The target is a ribonucleases P/MRP subunit Pop8-like domain-containing protein from Metschnikowia.

Target sequence: MSGWHYLRIKITPDPILEQNNRPLYNNIDVDLLTWRSMLTHALGQLYGLLGEASHFDVLVKQTQKPAVEAVVRIQEADVHRFCTSLLNYSCCLSDYLGQEYPVSAYARVVDRLPFLGVVVDETLVRV

Starting nanobody, numbered sequentially along the chain: QVQLQESGGGLVQPGGSLRLSCAASGTSYILPRMGWYRQAPGKERELVASIYINGNTNYAESVEGRFTISRDNVKNTLYLQMNSLKPEDTAMYYCRDKFSDSWGQGTQVTVSS

All structures and effects described here come from computational prediction, and none has been confirmed by experiment.

The first step is R33N, in the binder's CDR1. R33 forms a salt bridge with target D95, packs against it and hydrogen-bonds to the backbone of S94. The mutation is predicted to be neutral, and the starting design remains the running best. Asparagine only grazes those two residues, so the arginine's contacts appear dispensable.

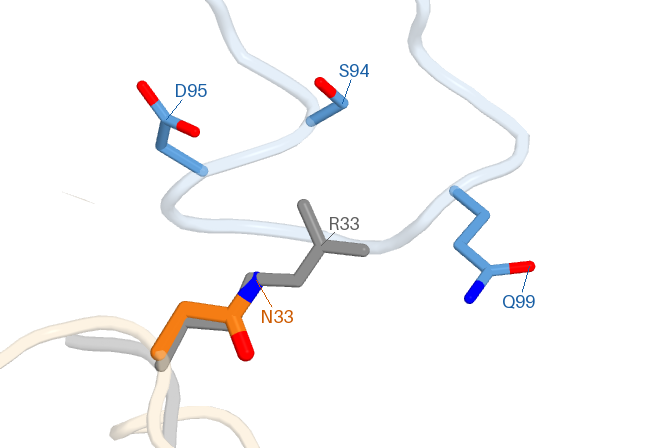
R33N beside target S94, D95 and Q99, with the old side chain in gray, the new one in orange and target residues in blue. Dashes in these pictures mark polar contacts in a single prediction; only those that persist from model to model count as bonds in the text.

N54W alters a CDR2 residue that lightly brushes target D31, T34, Y96 and L97. It is strongly disfavored by the calculation and is dropped. No reliable binding pose emerges. A lightly contacting residue need not have space around it, and the large indole ring may not fit here.

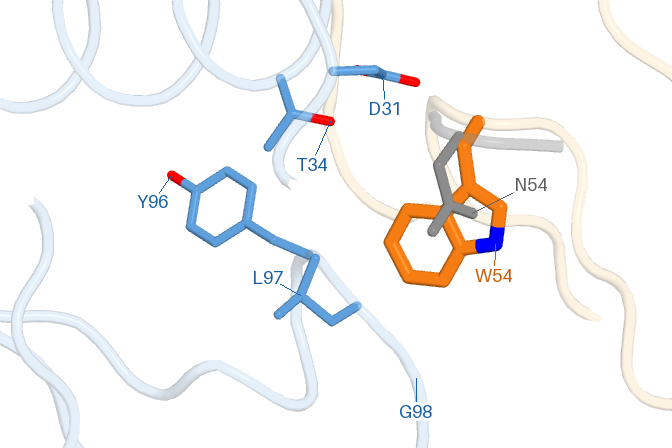
N54W with target D31, T34, Y96, L97 and G98.

Next comes I53L. This CDR2 isoleucine packs against L33 and T34 in a target helix. The variant scores below the running best, and its placement is uncertain. The two side chains are equally large and similarly hydrophobic, so isoleucine's branch near the backbone may be what matters.

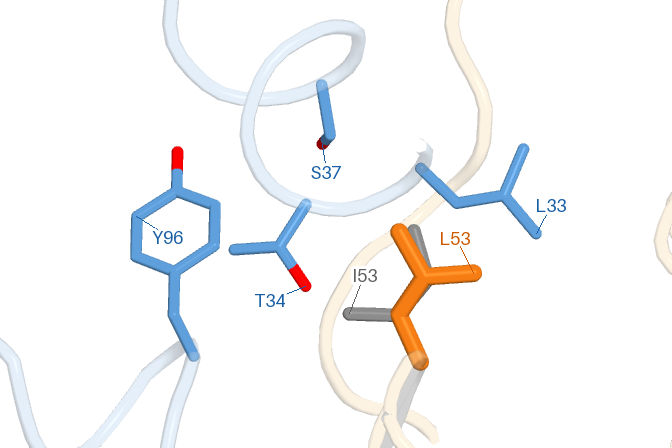
I53L with target L33, T34, S37 and Y96.

R33Y returns to the arginine that engages target S94 and D95. The result is inferior by the score, with no dependable pose. Since asparagine is tolerated, the rigid ring's bulk is a likelier cause than the lost charge.

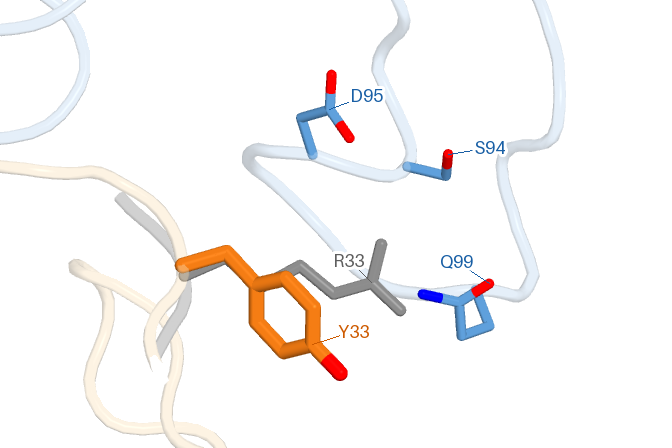
R33Y with target S94, D95 and Q99.

In CDR1, P32I replaces a proline resting against target Y96. The mutation is predicted to be severely deleterious, and the binder cannot be placed with confidence. Proline is compact and restricts the backbone, and either property could be needed to seat this loop.

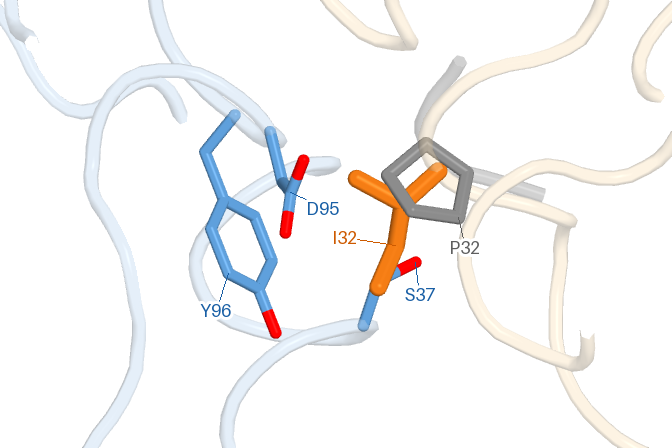
P32I with target S37, D95 and Y96.

Y52L changes a well-connected CDR2 residue. The tyrosine hydrogen-bonds to the backbone of target S94 and Q99 and packs against D95, Y96 and G98. The variant scores level with the running best and is not adopted. Leucine packs only against target L97, and binder N56 loses its hydrogen bond to that residue's backbone. The contacts do not explain why these losses cost so little.

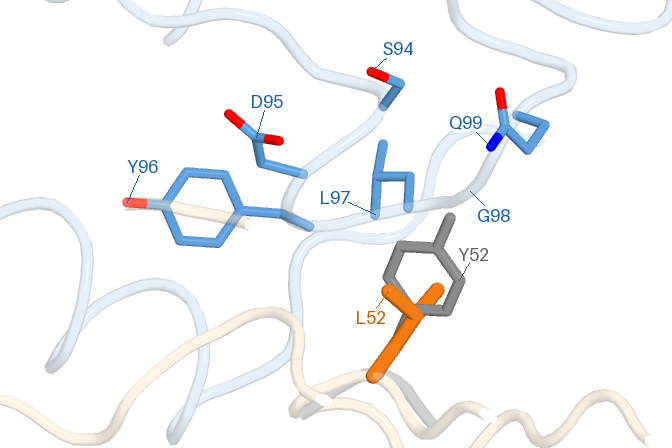
Y52L with target S94, D95, Y96, L97, G98 and Q99.

Y52F removes just the hydroxyl from the same tyrosine, the group that lets its side chain form hydrogen bonds. The calculation disfavors it and yields no trustworthy pose. Leucine also lacks a hydroxyl, so that loss alone cannot be the explanation. Perhaps a ring suits this site only when it can also bond to the target backbone.

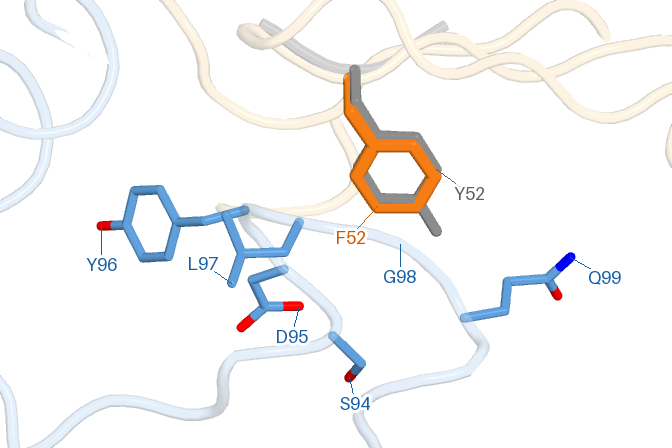
Y52F with target S94, D95, Y96, L97, G98 and Q99.

N56Q lengthens a CDR2 side chain that hydrogen-bonds to the backbone of target L97. It is superior by the score and becomes the running best. Glutamine makes the same bond, and its extra methylene may let the amide reach with less strain.

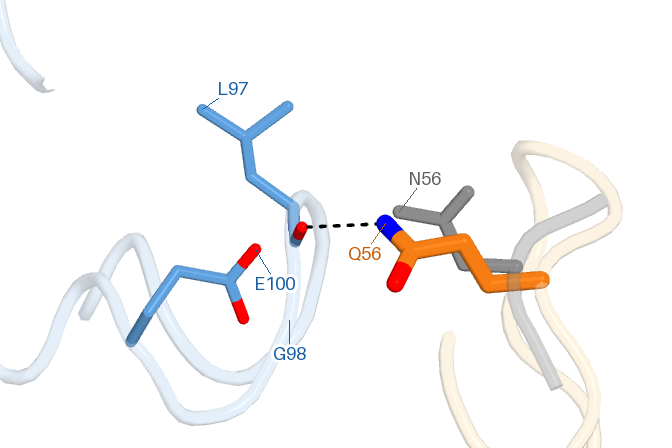
N56Q with target L97, G98 and E100.

The following step is I30K, at a CDR1 residue whose backbone hydrogen-bonds to target S37. This design scores far below the running best and has no credible pose. Lysine retains the backbone groups, which suggests that the trouble lies in trading a branched, hydrophobic side chain for a long, charged one.

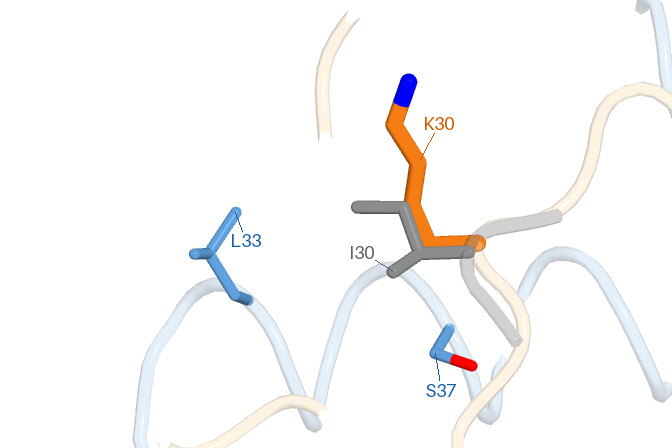
I30K with target L33 and S37.

P32Y puts an aromatic ring in place of the proline that contacts target Y96. It is heavily disfavored, and the geometry of the complex is left in doubt. As with isoleucine, added bulk or a looser backbone may unsettle the loop.

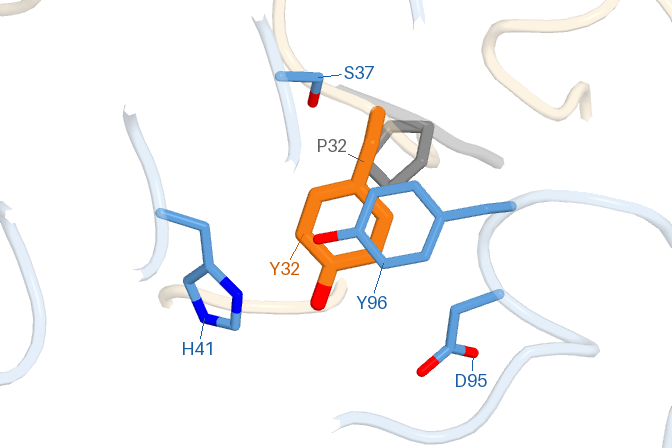
P32Y with target S37, H41, D95 and Y96.

In CDR3, F99L replaces a phenylalanine packed against target H41, D95 and Y96. The mutation is predicted to be beneficial and joins N56Q in the running best. Leucine keeps H41 and D95 but gives up Y96. Relative to the previous running best, binder R33 and Y52 gain hydrogen bonds to the target's S94 backbone, bonds also seen in the starting design, and Y52 adds packing against L97. The smaller side chain may let the neighboring loops settle closer.

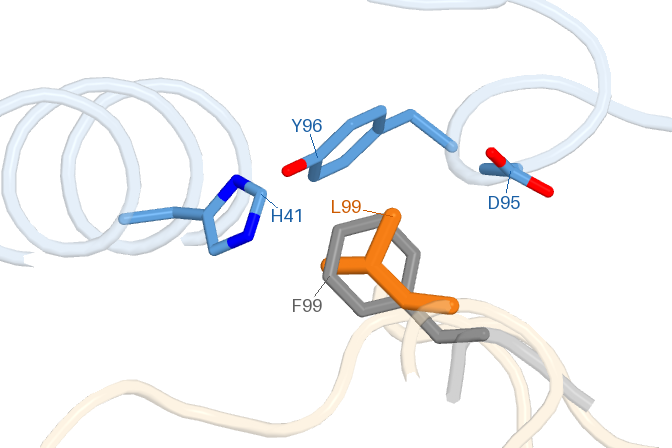
F99L with target H41, D95 and Y96.

P32T tries a small polar residue in place of the proline against target Y96. The variant is far inferior by the score and lacks a reliable pose. Threonine is close to proline in size, so the common thread among these substitutions is probably loss of the ring and its hold on the backbone.

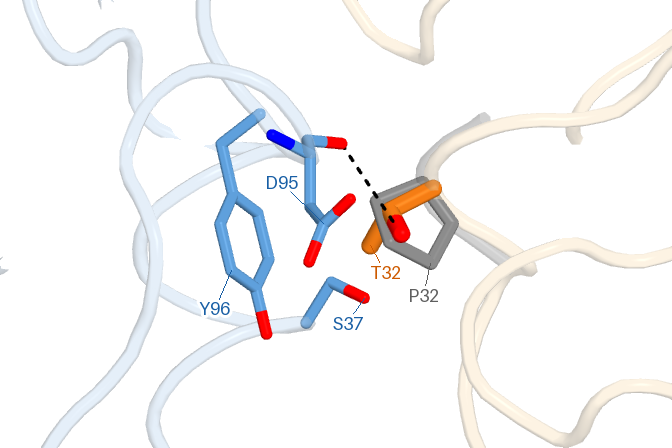
P32T with target S37, D95 and Y96.

I30K is now tested in the design carrying N56Q and F99L, where I30 still bonds to target S37 through its backbone. The calculation disfavors it, though less sharply than before. This time lysine visibly preserves the hydrogen bond, supporting the inference that the side chain itself matters, perhaps in shaping CDR1.

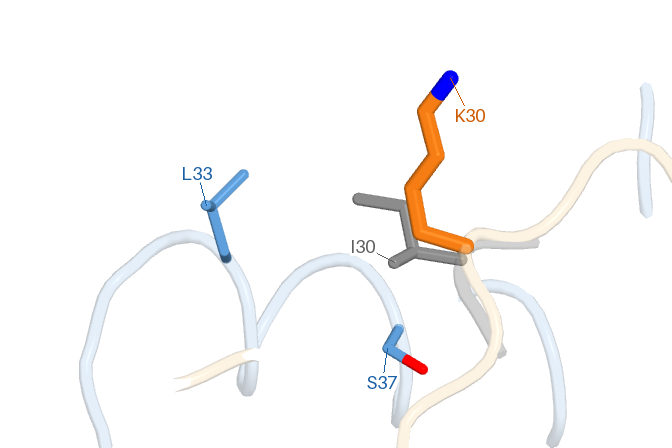
I30K with target L33 and S37.

Y52F is also revisited. The tyrosine now bonds to the backbone of target S94 and Q99 and packs along D95 through G98. The variant scores below the running best. Phenylalanine keeps most of the packing but loses both hydrogen bonds and the L97 contact, while binder N54 gains a bond to the L97 backbone. The ring again seems poorly suited to the site without its hydroxyl.

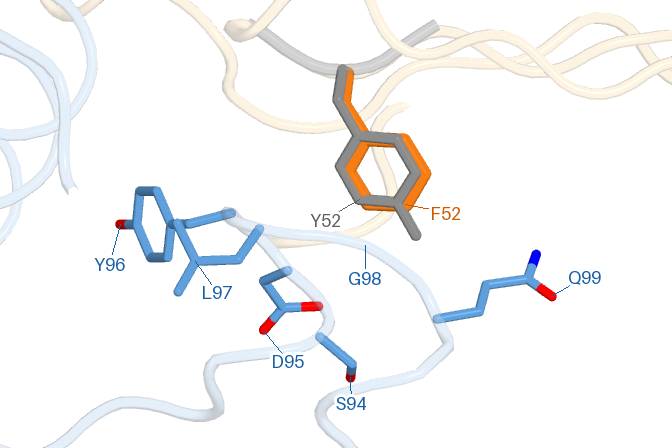
Y52F with target S94, D95, Y96, L97, G98 and Q99.

N58S shortens a CDR2 residue that only skims target Q99. The predicted effect is neutral, and asparagine stays. Serine makes no consistent contact with the target, as might be expected at the rim of the interface.

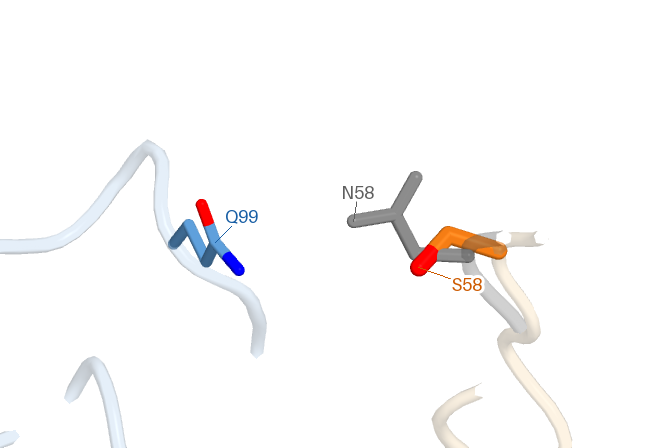
N58S with target Q99.

Q56R introduces a positive charge at the glutamine that bonds to the target's L97 backbone. The two designs score about equally, so glutamine is retained. Arginine keeps the hydrogen bond and adds a salt bridge with target E100. Such a pair on an exposed loop may gain little over each partner's contact with water.

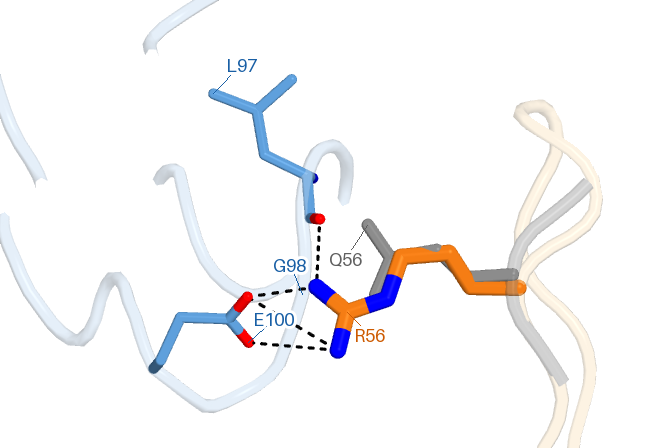
Q56R with target L97, G98 and E100.

T27I replaces a CDR1 threonine that hydrogen-bonds to target E52 in the running best. It is predicted to be deleterious and is set aside. Isoleucine makes only glancing contact with L49 and E52. It has no hydroxyl to offer the glutamate and apparently gains too little packing to compensate.

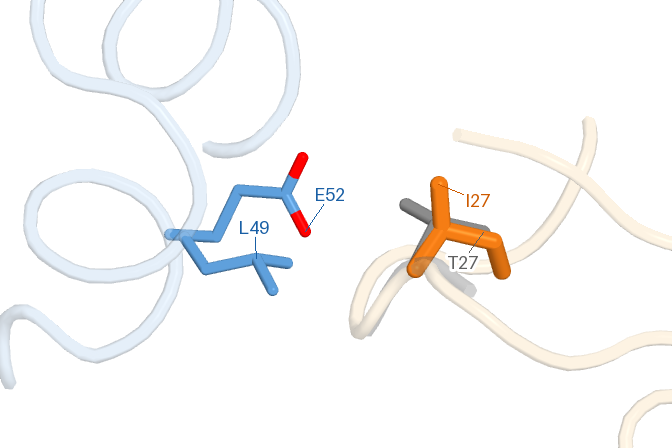
T27I with target L49 and E52.

S28Y changes the adjacent CDR1 serine, which makes several hydrogen bonds with target E52, including one through its own backbone. The calculation favors the mutation, and it enters the running best. Tyrosine keeps that backbone bond, gives up the others and packs against target L49, E52 and A53. Covering this partly hydrophobic helical patch probably outweighs the lost polar contacts.

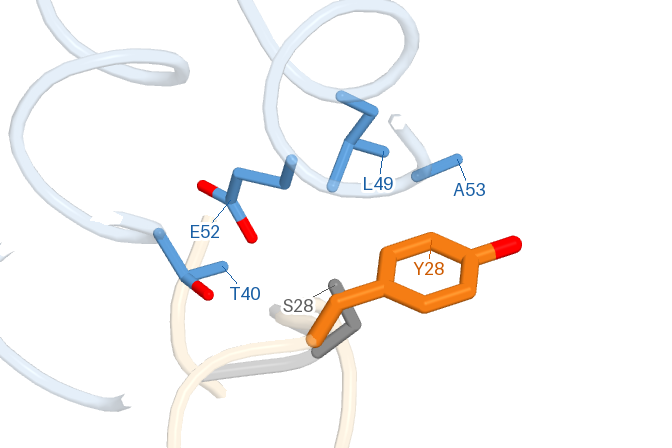
S28Y with target T40, L49, E52 and A53.

The best design overall combines S28Y, N56Q and F99L. It scores far above the starting nanobody, and its interface is predicted with confidence.

Final sequence: QVQLQESGGGLVQPGGSLRLSCAASGTYYILPRMGWYRQAPGKERELVASIYINGQTNYAESVEGRFTISRDNVKNTLYLQMNSLKPEDTAMYYCRDKLSDSWGQGTQVTVSS

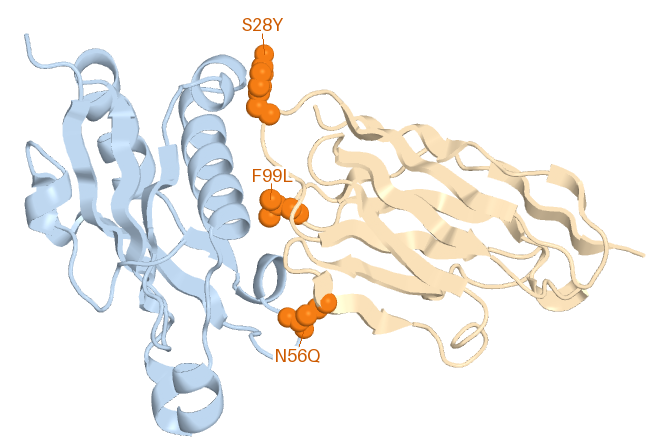
The final complex, with the target in pale blue, the binder in pale orange and the side chains that differ from the start as orange spheres.

The predictions favor a binder that covers the target's helical surface from L33 to A53 and also follows the stretch from S94 to Q99. Around target E52, they favor a hydrogen-bonding side chain at binder position 27 and a tyrosine at 28 that reaches L49 and A53. Binder Y29, never varied, packs against target T40, H41 and E52. Isoleucine is preferred to lysine at binder position 30, by target S37, and to leucine at 53, against L33 and T34. The proline at 32, on target Y96, tolerates none of the replacements tried.

Along the second stretch, the modelled binder makes much use of the target's backbone. Tyrosine at binder position 52 bonds to S94 and Q99, although leucine scores comparably there, and glutamine or arginine at 56 reaches L97. Leucine is favored over phenylalanine at binder position 99, against target H41 and D95. Salt bridges from positions 33 and 56 bring no evident predicted gain. In the final model, R33 keeps its S94 bond and D95 packing, while the untested binder K98 supplies the salt bridge to D95.

The calculations argue against replacing binder P32, and against isoleucine at 27, lysine at 30, tyrosine at 33, phenylalanine at 52, leucine at 53 and tryptophan at 54.